# Mutations in a minibinder against a DUF2190 domain-containing protein

The binder covered a patch of β-strands and adjoining loops on its target, a DUF2190 domain-containing protein from Eubacteriales. The strands offered alanine, threonine, leucine and tyrosine side chains, with several acidic residues nearby. The 63-residue binder met this surface mainly with its first, fourth and fifth strands.

Target sequence: MSKISFDGIGEVVATFTCGADVKAGQVVKASGNGAVDKCGDGERFCGVALTAEDGYAAVQVAGLVKVAAAEGVAVGWNKLLADGTGGVKKDSASPATGGDYLVISVDSDGAVVRL

Starting binder: DEDRVTFYDKDGNYLFTATTDNPLAREIIEKRLPKGSVVQGYRVVAVLILPSGRRIYVAKQIN

Modelled complex:
């Protein structure tokens, strides 16, 4: 049985202030100095909130992270945007504005993305 | 007023958040285990320290 492991070696997590809508597992955007907020549909994201409480979040900004992913996100290089629900979607626009991300796995629960 | 632990599985999926009524969360909270600590198959990957002094831990399953 093969399982992908991305134990936290190489992950970068930092504390940010955050809006009340930020929840664990959701992509977030930079909203100011040391601050993040929930992404709207079609926005670029800077990381994933691992937990949030009382206006603060632990946000992973580098390394491998699991996020919900819309249909069309596949293993390989993708241009990704937030999908407005805390997950990600493929940017199909011409020209695309999404960031370039390596997706290393996809399953029914989402995608593992290298930040 | 309670410290908490947010748990993720080995695949990176959110599992649940718990307080000291969960034995694993209790060990992390009571011992104030720092980032990098390994306990019962989980690694503490982040510690959020709030201005109140409350600590919110993040733990990921290793295997």
């Amino acid at each position: 049985m093969s399982k992908i492991s991305f134990d936290g070696i190489g992950e970068v997590v930092a504390t940010f202030t955050c809006g009340a809508d930020v929840k664990a597992g959701q992509v977030v955007k930079a909203s100011g100095n040391g601050a993040v907020d929930k992404c709207g549909d079609g926005e670029r994201f800077c990381g994933v909130a691992l937990t949030a409480e009382d206006g603060y979040a632990a946000v992973q900004v580098a390394g491998l992270v699991k996020v919900a992913a819309a249909e069309g996100v596949a293993v390989g290089w993708n241009k990704l945007l937030a999908d407005g629900t805390g997950g990600v979607k493929k940017d199909s626009a011409s020209p695309a504005t999404g960031g370039d991300y390596l997706v290393i796995s996809v399953d029914s629960d989402g995608a593992v993305v290298r930040l | 007023d309670e410290d908490r632990v947010t748990f993720y599985d080995k695949d990176g999926n959110y599992l649940f958040t718990a307080t000291t009524d969960n034995p694993l969360a209790r060990e992390i909270i009571e011992k104030r285990l720092p980032k990098g600590s390994v306990v019962q198959g989980y690694r503490v990957v982040a510690v959020l320290i709030l201005p109140s002094g409350r600590r919110i831990y993040v733990a990921k399953q290793i295997n």

All structures and changes in binding were computed, and none was measured in the lab. Each variant was made from the best design so far, called the template, and mutations always refer to binder residues.

1. D11K+P51I+V58N changed the starting design where D11 grazed target F6, K66 and V112, P51 rested on target Y56, and V58 lay against target L50 and T51. With these mutations present, the binder's hold was predicted to loosen greatly. The variant could not be placed reliably on the target. A polar asparagine may have suited the leucine surface poorly, though its effect was not isolated.

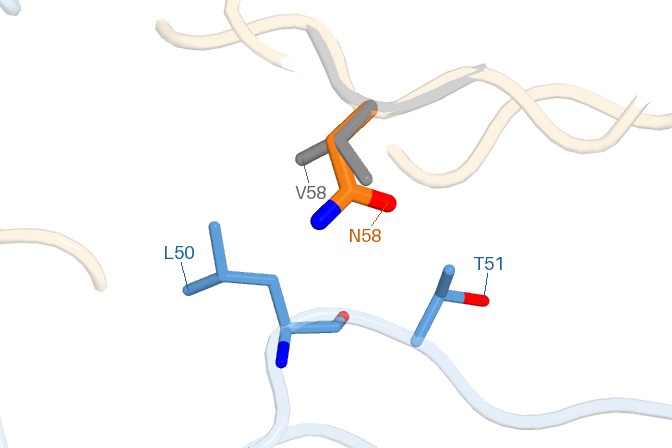
V58N beside target L50 and T51, with the variant laid onto the earlier pose (old side chain gray, new one orange, target residues blue). The close-ups each come from a single predicted structure, whose polar contacts are dashed; some don't hold up in repeat predictions, and the text doesn't count them.

2. D11W+Y14F replaced the lightly engaged D11 and a loop tyrosine that touched target A24. The binder bearing this pair was predicted to stick better than the template, and it became the new template. W11 still only brushed target F6, K66 and V112, and F14 stayed on target A24, so the contacts did not explain the gain. A less polar loop may have been easier to bring against these mostly nonpolar neighbours.

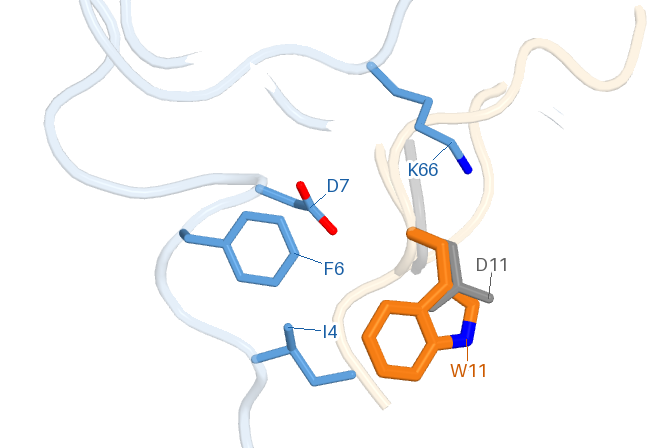
D11W with target I4, F6, D7 and K66.

3. G12D+K60Y+I62Y altered positions with little contact: G12 grazed target K66, K60 grazed target D7 and E11, and I62 had no consistent partner. On this prediction, the mutations would make binding much weaker. No dependable pose emerged. Adding an acid and removing a lysine near acidic target residues may have been unfavorable, or the loop may have needed glycine's flexibility.

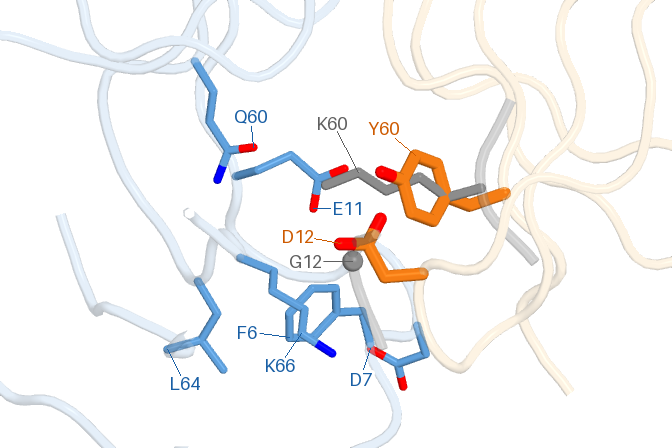
G12D and K60Y with target F6, D7, E11 and K66.

4. In Y8F+K10R+I56D, the old Y8 had leaned on target L50 and hydrogen-bonded to the backbone of target G25 and L50. K10 had brushed target I4 and F6, and I56 had covered target T51 and E53. Once these mutations were in, the modelled hold loosened sharply, and the binder's placement was uncertain. Phenylalanine lacks tyrosine's hydrogen-bonding hydroxyl, and aspartate would bring a negative charge toward target E53. Either could have contributed.

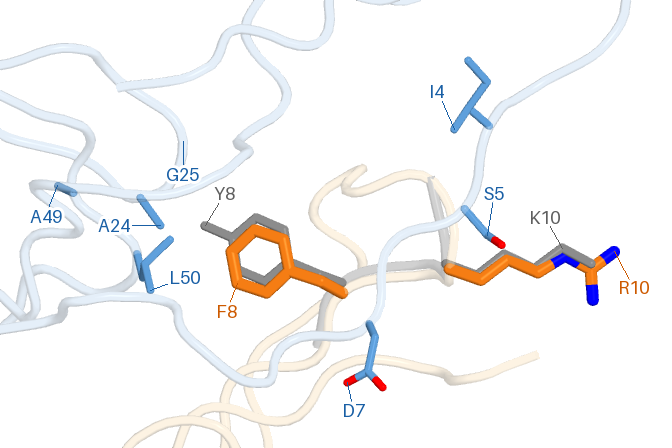
Y8F and K10R with target I4, S5, G25 and L50.

5. R4I+Q40N+A46F replaced R4, by now only lightly touching target E53, Q40, which had no regular contact, and A46, which sat against target V13. The binder carrying them was predicted to stick far better than the template and took its place, retaining W11 and F14. I4 lay against target E53, and F46 reached target A58 as well as V13. Elsewhere, binder N13 gained a hydrogen bond to target D109, binder K35 gained one to the backbone of target G10, and binder V45 met target I9, while a few other contacts lapsed. The phenyl ring plausibly filled space that alanine had left empty, but the gain belonged to the three mutations together.

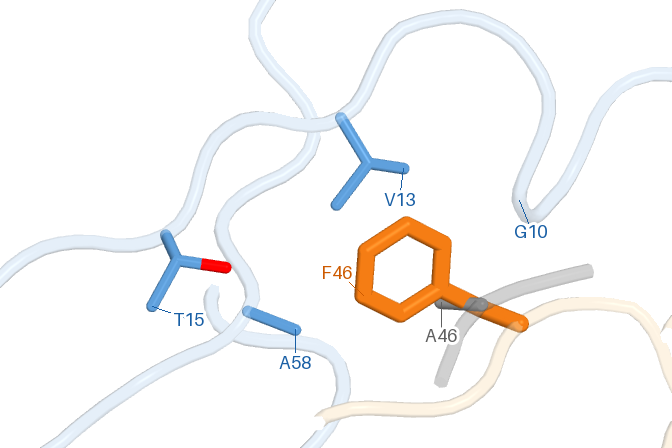
A46F with target G10, V13, T15 and A58.

6. F14W+I56E changed the ring on target A24 and the isoleucine over target T51 and E53. By this prediction, the pair would weaken binding greatly. W14 kept its contact, whereas E56 lost target T51, stayed against target E53 and came close to the like charge of target D54. Contacts with target S5, I9 and G10 also disappeared. Repulsion between acids was a likely cause, although the larger ring could also have mattered.

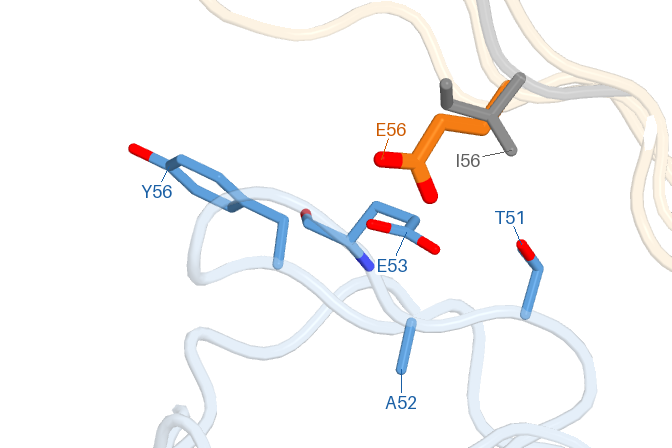
I56E with target T51, A52, E53 and Y56.

7. G12Y+N13Y replaced the glycine near target K66 and the asparagine hydrogen-bonded to target K66 and D109. With both tyrosines present, the hold was expected to be far looser. Y12 hydrogen-bonded to target E11, touched target L50 and V65, and made a backbone hydrogen bond with target K66. Y13 lay against target K66 and D109 without bonding to either, and contacts with target S5 and G10 were lost. The new contacts apparently did not repay the ones they displaced.

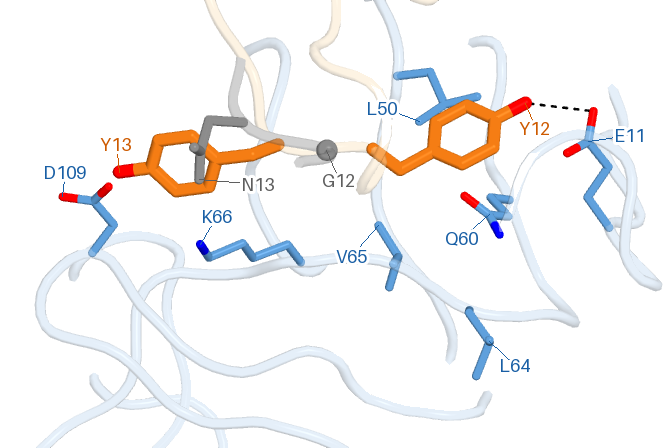
G12Y and N13Y with target E11, L50, V65, K66 and D109.

8. W11D+I56E+N63R removed W11, which in this template lay along target K3, I4 and S5, and I56 from target T51 and E53. N63 had touched target S5 and F6 and hydrogen-bonded to target D7 and the F6 backbone. The resulting binder was predicted to stick far worse than the template. It had no trustworthy pose, but lost packing at two sites and an acid facing acids were plausible reasons.

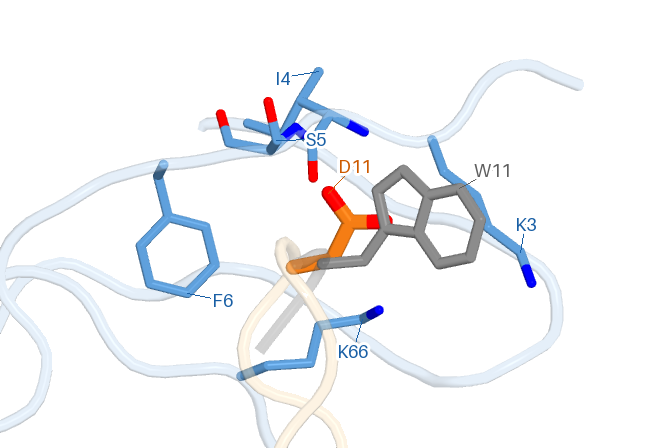
W11D, with the variant laid onto the earlier pose, beside target K3, I4, S5 and F6.

9. T6N+R54K changed a threonine hydrogen-bonded to target T51 and an arginine that formed salt bridges with target E53 and D54. As computed, these mutations would make binding much weaker. The binding position was unresolved. Although both looked conservative, asparagine favors strands less than threonine does, and lysine lacks the broad guanidinium group that may have let arginine engage both acids.

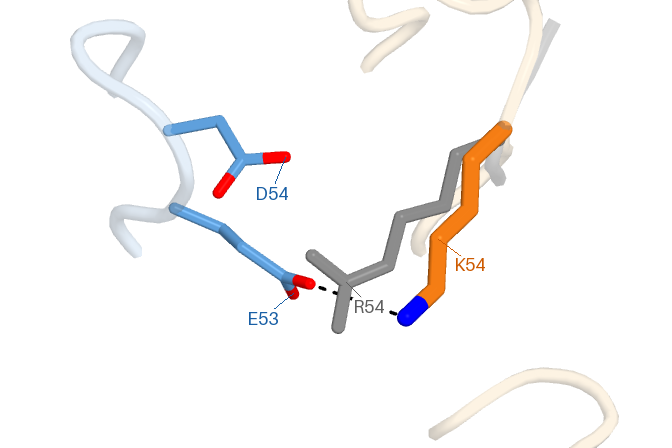
R54K with target E53 and D54.

10. I4R+W11D+F14Y restored starting residues where I4 touched target E53, W11 target K3 to S5, and F14 target A24. Given these reversions, the predicted hold slackened greatly. None of the restored residues kept a consistent contact, and hydrogen bonds to target D109 and G10 were lost. Binder F46 was still present, which suggested that it could not sustain the template's interface alone.

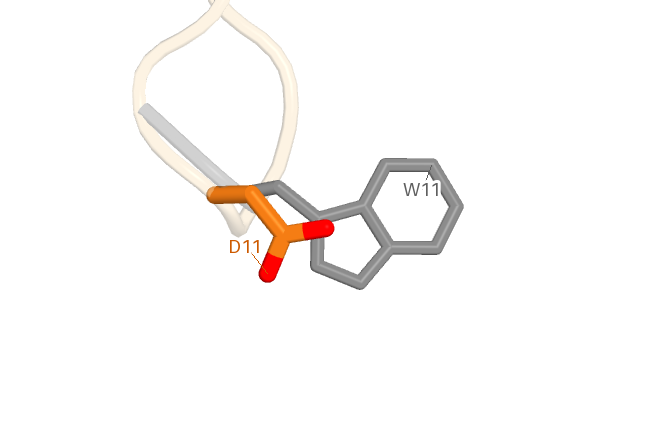
W11D, with the old binder laid onto the new pose and no target residue near enough to draw.

11. N13Y+L48T replaced the asparagine bonded to target K66 and D109 and a leucine resting on target T15 and Y56. In the prediction, the binder bearing them stuck far worse than the template and found no reliable position. Tyrosine may again have failed to reproduce asparagine's hydrogen bonds, while the shorter threonine would offer target Y56 less nonpolar surface.

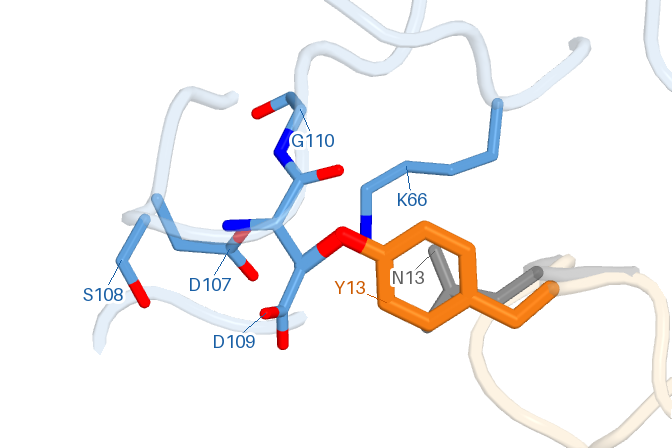
N13Y with target K66, D107, S108 and D109.

12. K35V+V45A+L48T shortened K35, which bonded to the target G10 backbone, V45, which touched target I9 and G10, and L48, on target T15 and Y56. On this prediction, the set would leave binding far weaker. The pose was too uncertain to read contacts from. Valine cannot donate a side-chain hydrogen bond, and the other two mutations probably thinned the packing along the binder's fourth strand.

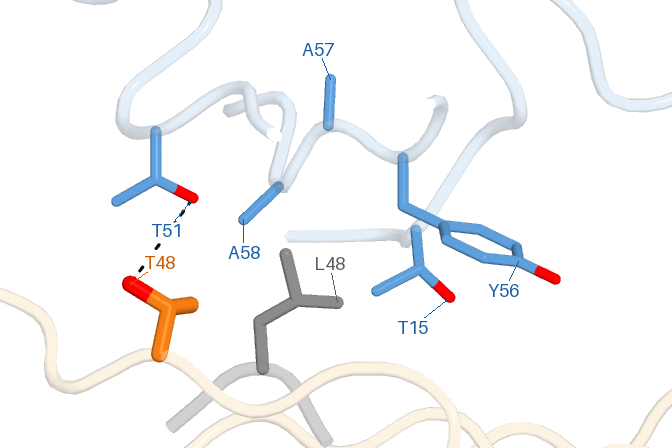
L48T with target T15, T51, Y56, A57 and A58.

13. W11Q+R54Y exchanged the tryptophan along target K3 to S5 and the arginine paired with target E53 and D54. With this pair in place, the computed hold was much looser. No convincing pose was found. Neutral tyrosine could not form the salt bridges, and glutamine lacked the broad indole face, so both sites may have suffered.

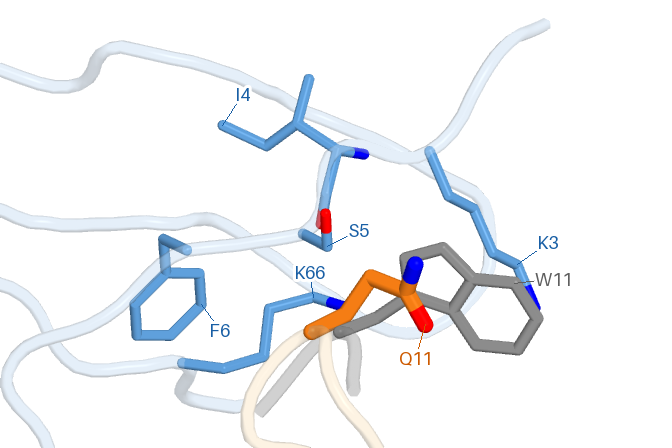
W11Q, with the variant laid onto the earlier pose, beside target K3, I4, S5 and F6.

14. W11D+K60R changed the same tryptophan and a lysine that touched target I9 and hydrogen-bonded to the target F6 backbone. This binder was expected to stick much less well than the template. D11 only skimmed target F6 and K66, and R60 kept target I9 but lost the hydrogen bond. Binder K10 and N63 also let go of target S5. The loss seemed to come from a broad release of the target's N-terminal segment.

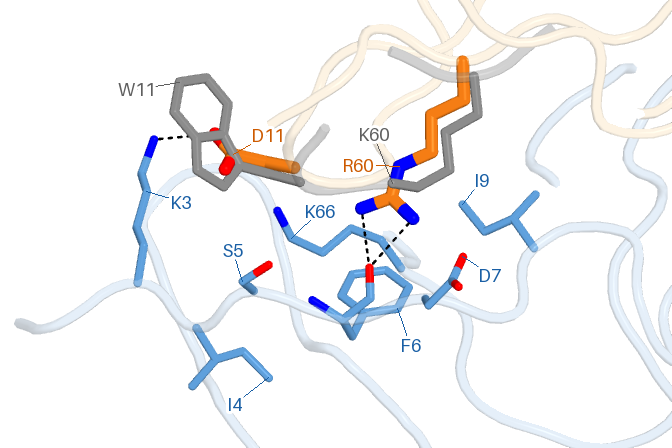
W11D and K60R with target K3, I4, S5, F6 and I9.

15. L50D+I56A replaced the binder's L50, which lay against target D54 and Y56, and the isoleucine over target T51 and E53. As modelled, the two would weaken binding by a large margin. The binder could not be positioned with confidence. Aspartate would probably be repelled by target D54, and alanine would cover less of the target strand.

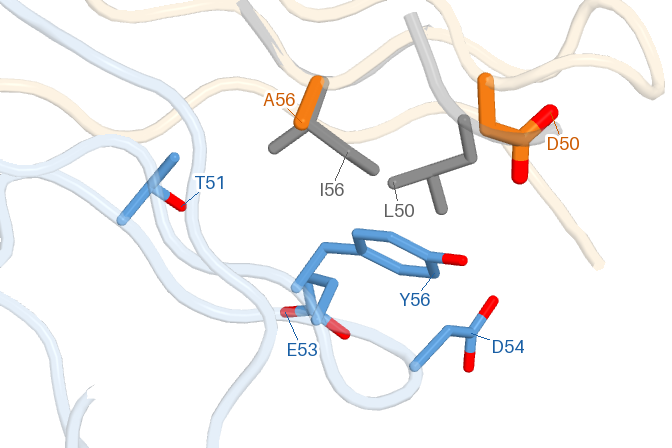
L50D and I56A, with the variant laid onto the earlier pose, beside target T51, E53, D54 and Y56.

16. I4R+W11D+F46A reverted I4 on target E53, W11 on target K3 to S5, and F46 on target V13 and A58. With the starting residues back, the hold was predicted to loosen greatly. The binder shifted: R4 hydrogen-bonded to the target V13 backbone, A46 met target Y56, and D11 had no lasting partner. The three hydrophobic side chains may together have kept the binder in register.

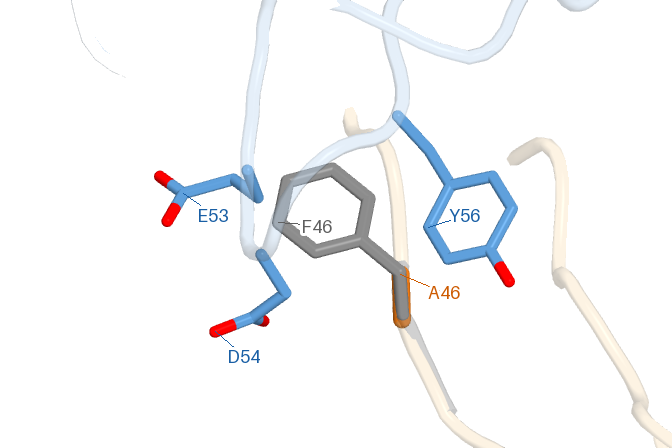
F46A, with the old binder laid onto the new pose, beside target E53, D54 and Y56.

17. R54G+I56V changed the arginine bridging target E53 and D54 and the isoleucine on target T51 and E53. The binder bearing both was predicted to stick far worse than the template. V56 retained both partners, but G54 made no regular contact, and new contacts with target I9, A57 and A58 did not compensate. The missing salt bridges were the likeliest cause, perhaps along with glycine destabilizing the strand.

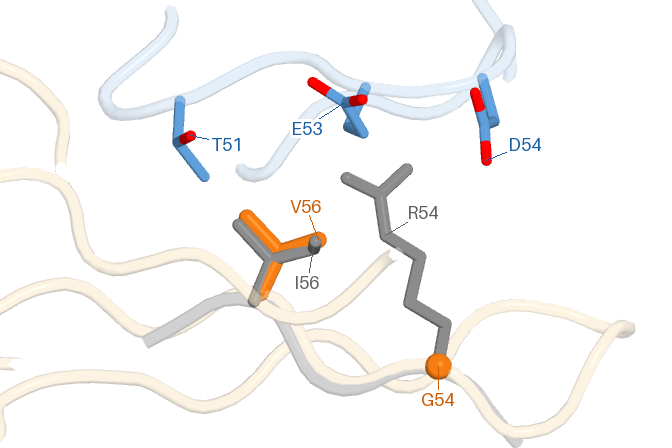
I56V and R54G with target T51, E53 and D54.

The best design overall was variant 5, which carried R4I+D11W+Y14F+Q40N+A46F relative to the start. It was predicted to bind far better than the starting binder, and its interface was modelled with confidence.

Final binder: DEDIVTFYDKWGNFLFTATTDNPLAREIIEKRLPKGSVVNGYRVVFVLILPSGRRIYVAKQIN

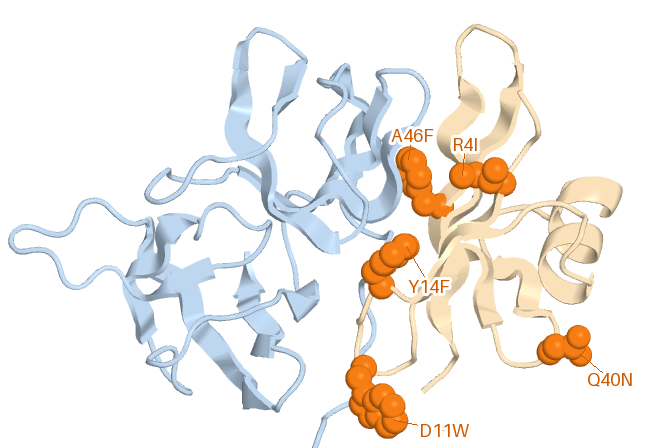
The whole final complex, with the target pale blue, the binder pale orange and the side chains that differ from the start as orange spheres.

The predictions favored a binder with a well-filled hydrophobic face: F46 on target V13 and A58, L48 and L50 around target Y56, I56 and V58 over target T51, and I4 against target E53. In the binder's loop they favored aromatic residues, with W11 along the target's N-terminal segment and F14 on target A24. Because mutations always came in groups, each position's role remained an inference, and N40 had no evident role at the interface.

The favored design also kept specific polar partners. Binder R54 paired with target E53 and D54, T6 bonded to target T51, and N13 bonded to target K66 and D109, while binder Y8, K35, K60 and N63 reached the target backbone. The predictions argued against acids at binder positions 50 and 56, which faced acidic target residues, and against returning to aspartate at 11, putting tyrosine at 13, replacing R54 or shrinking the hydrophobic side chains on the strands.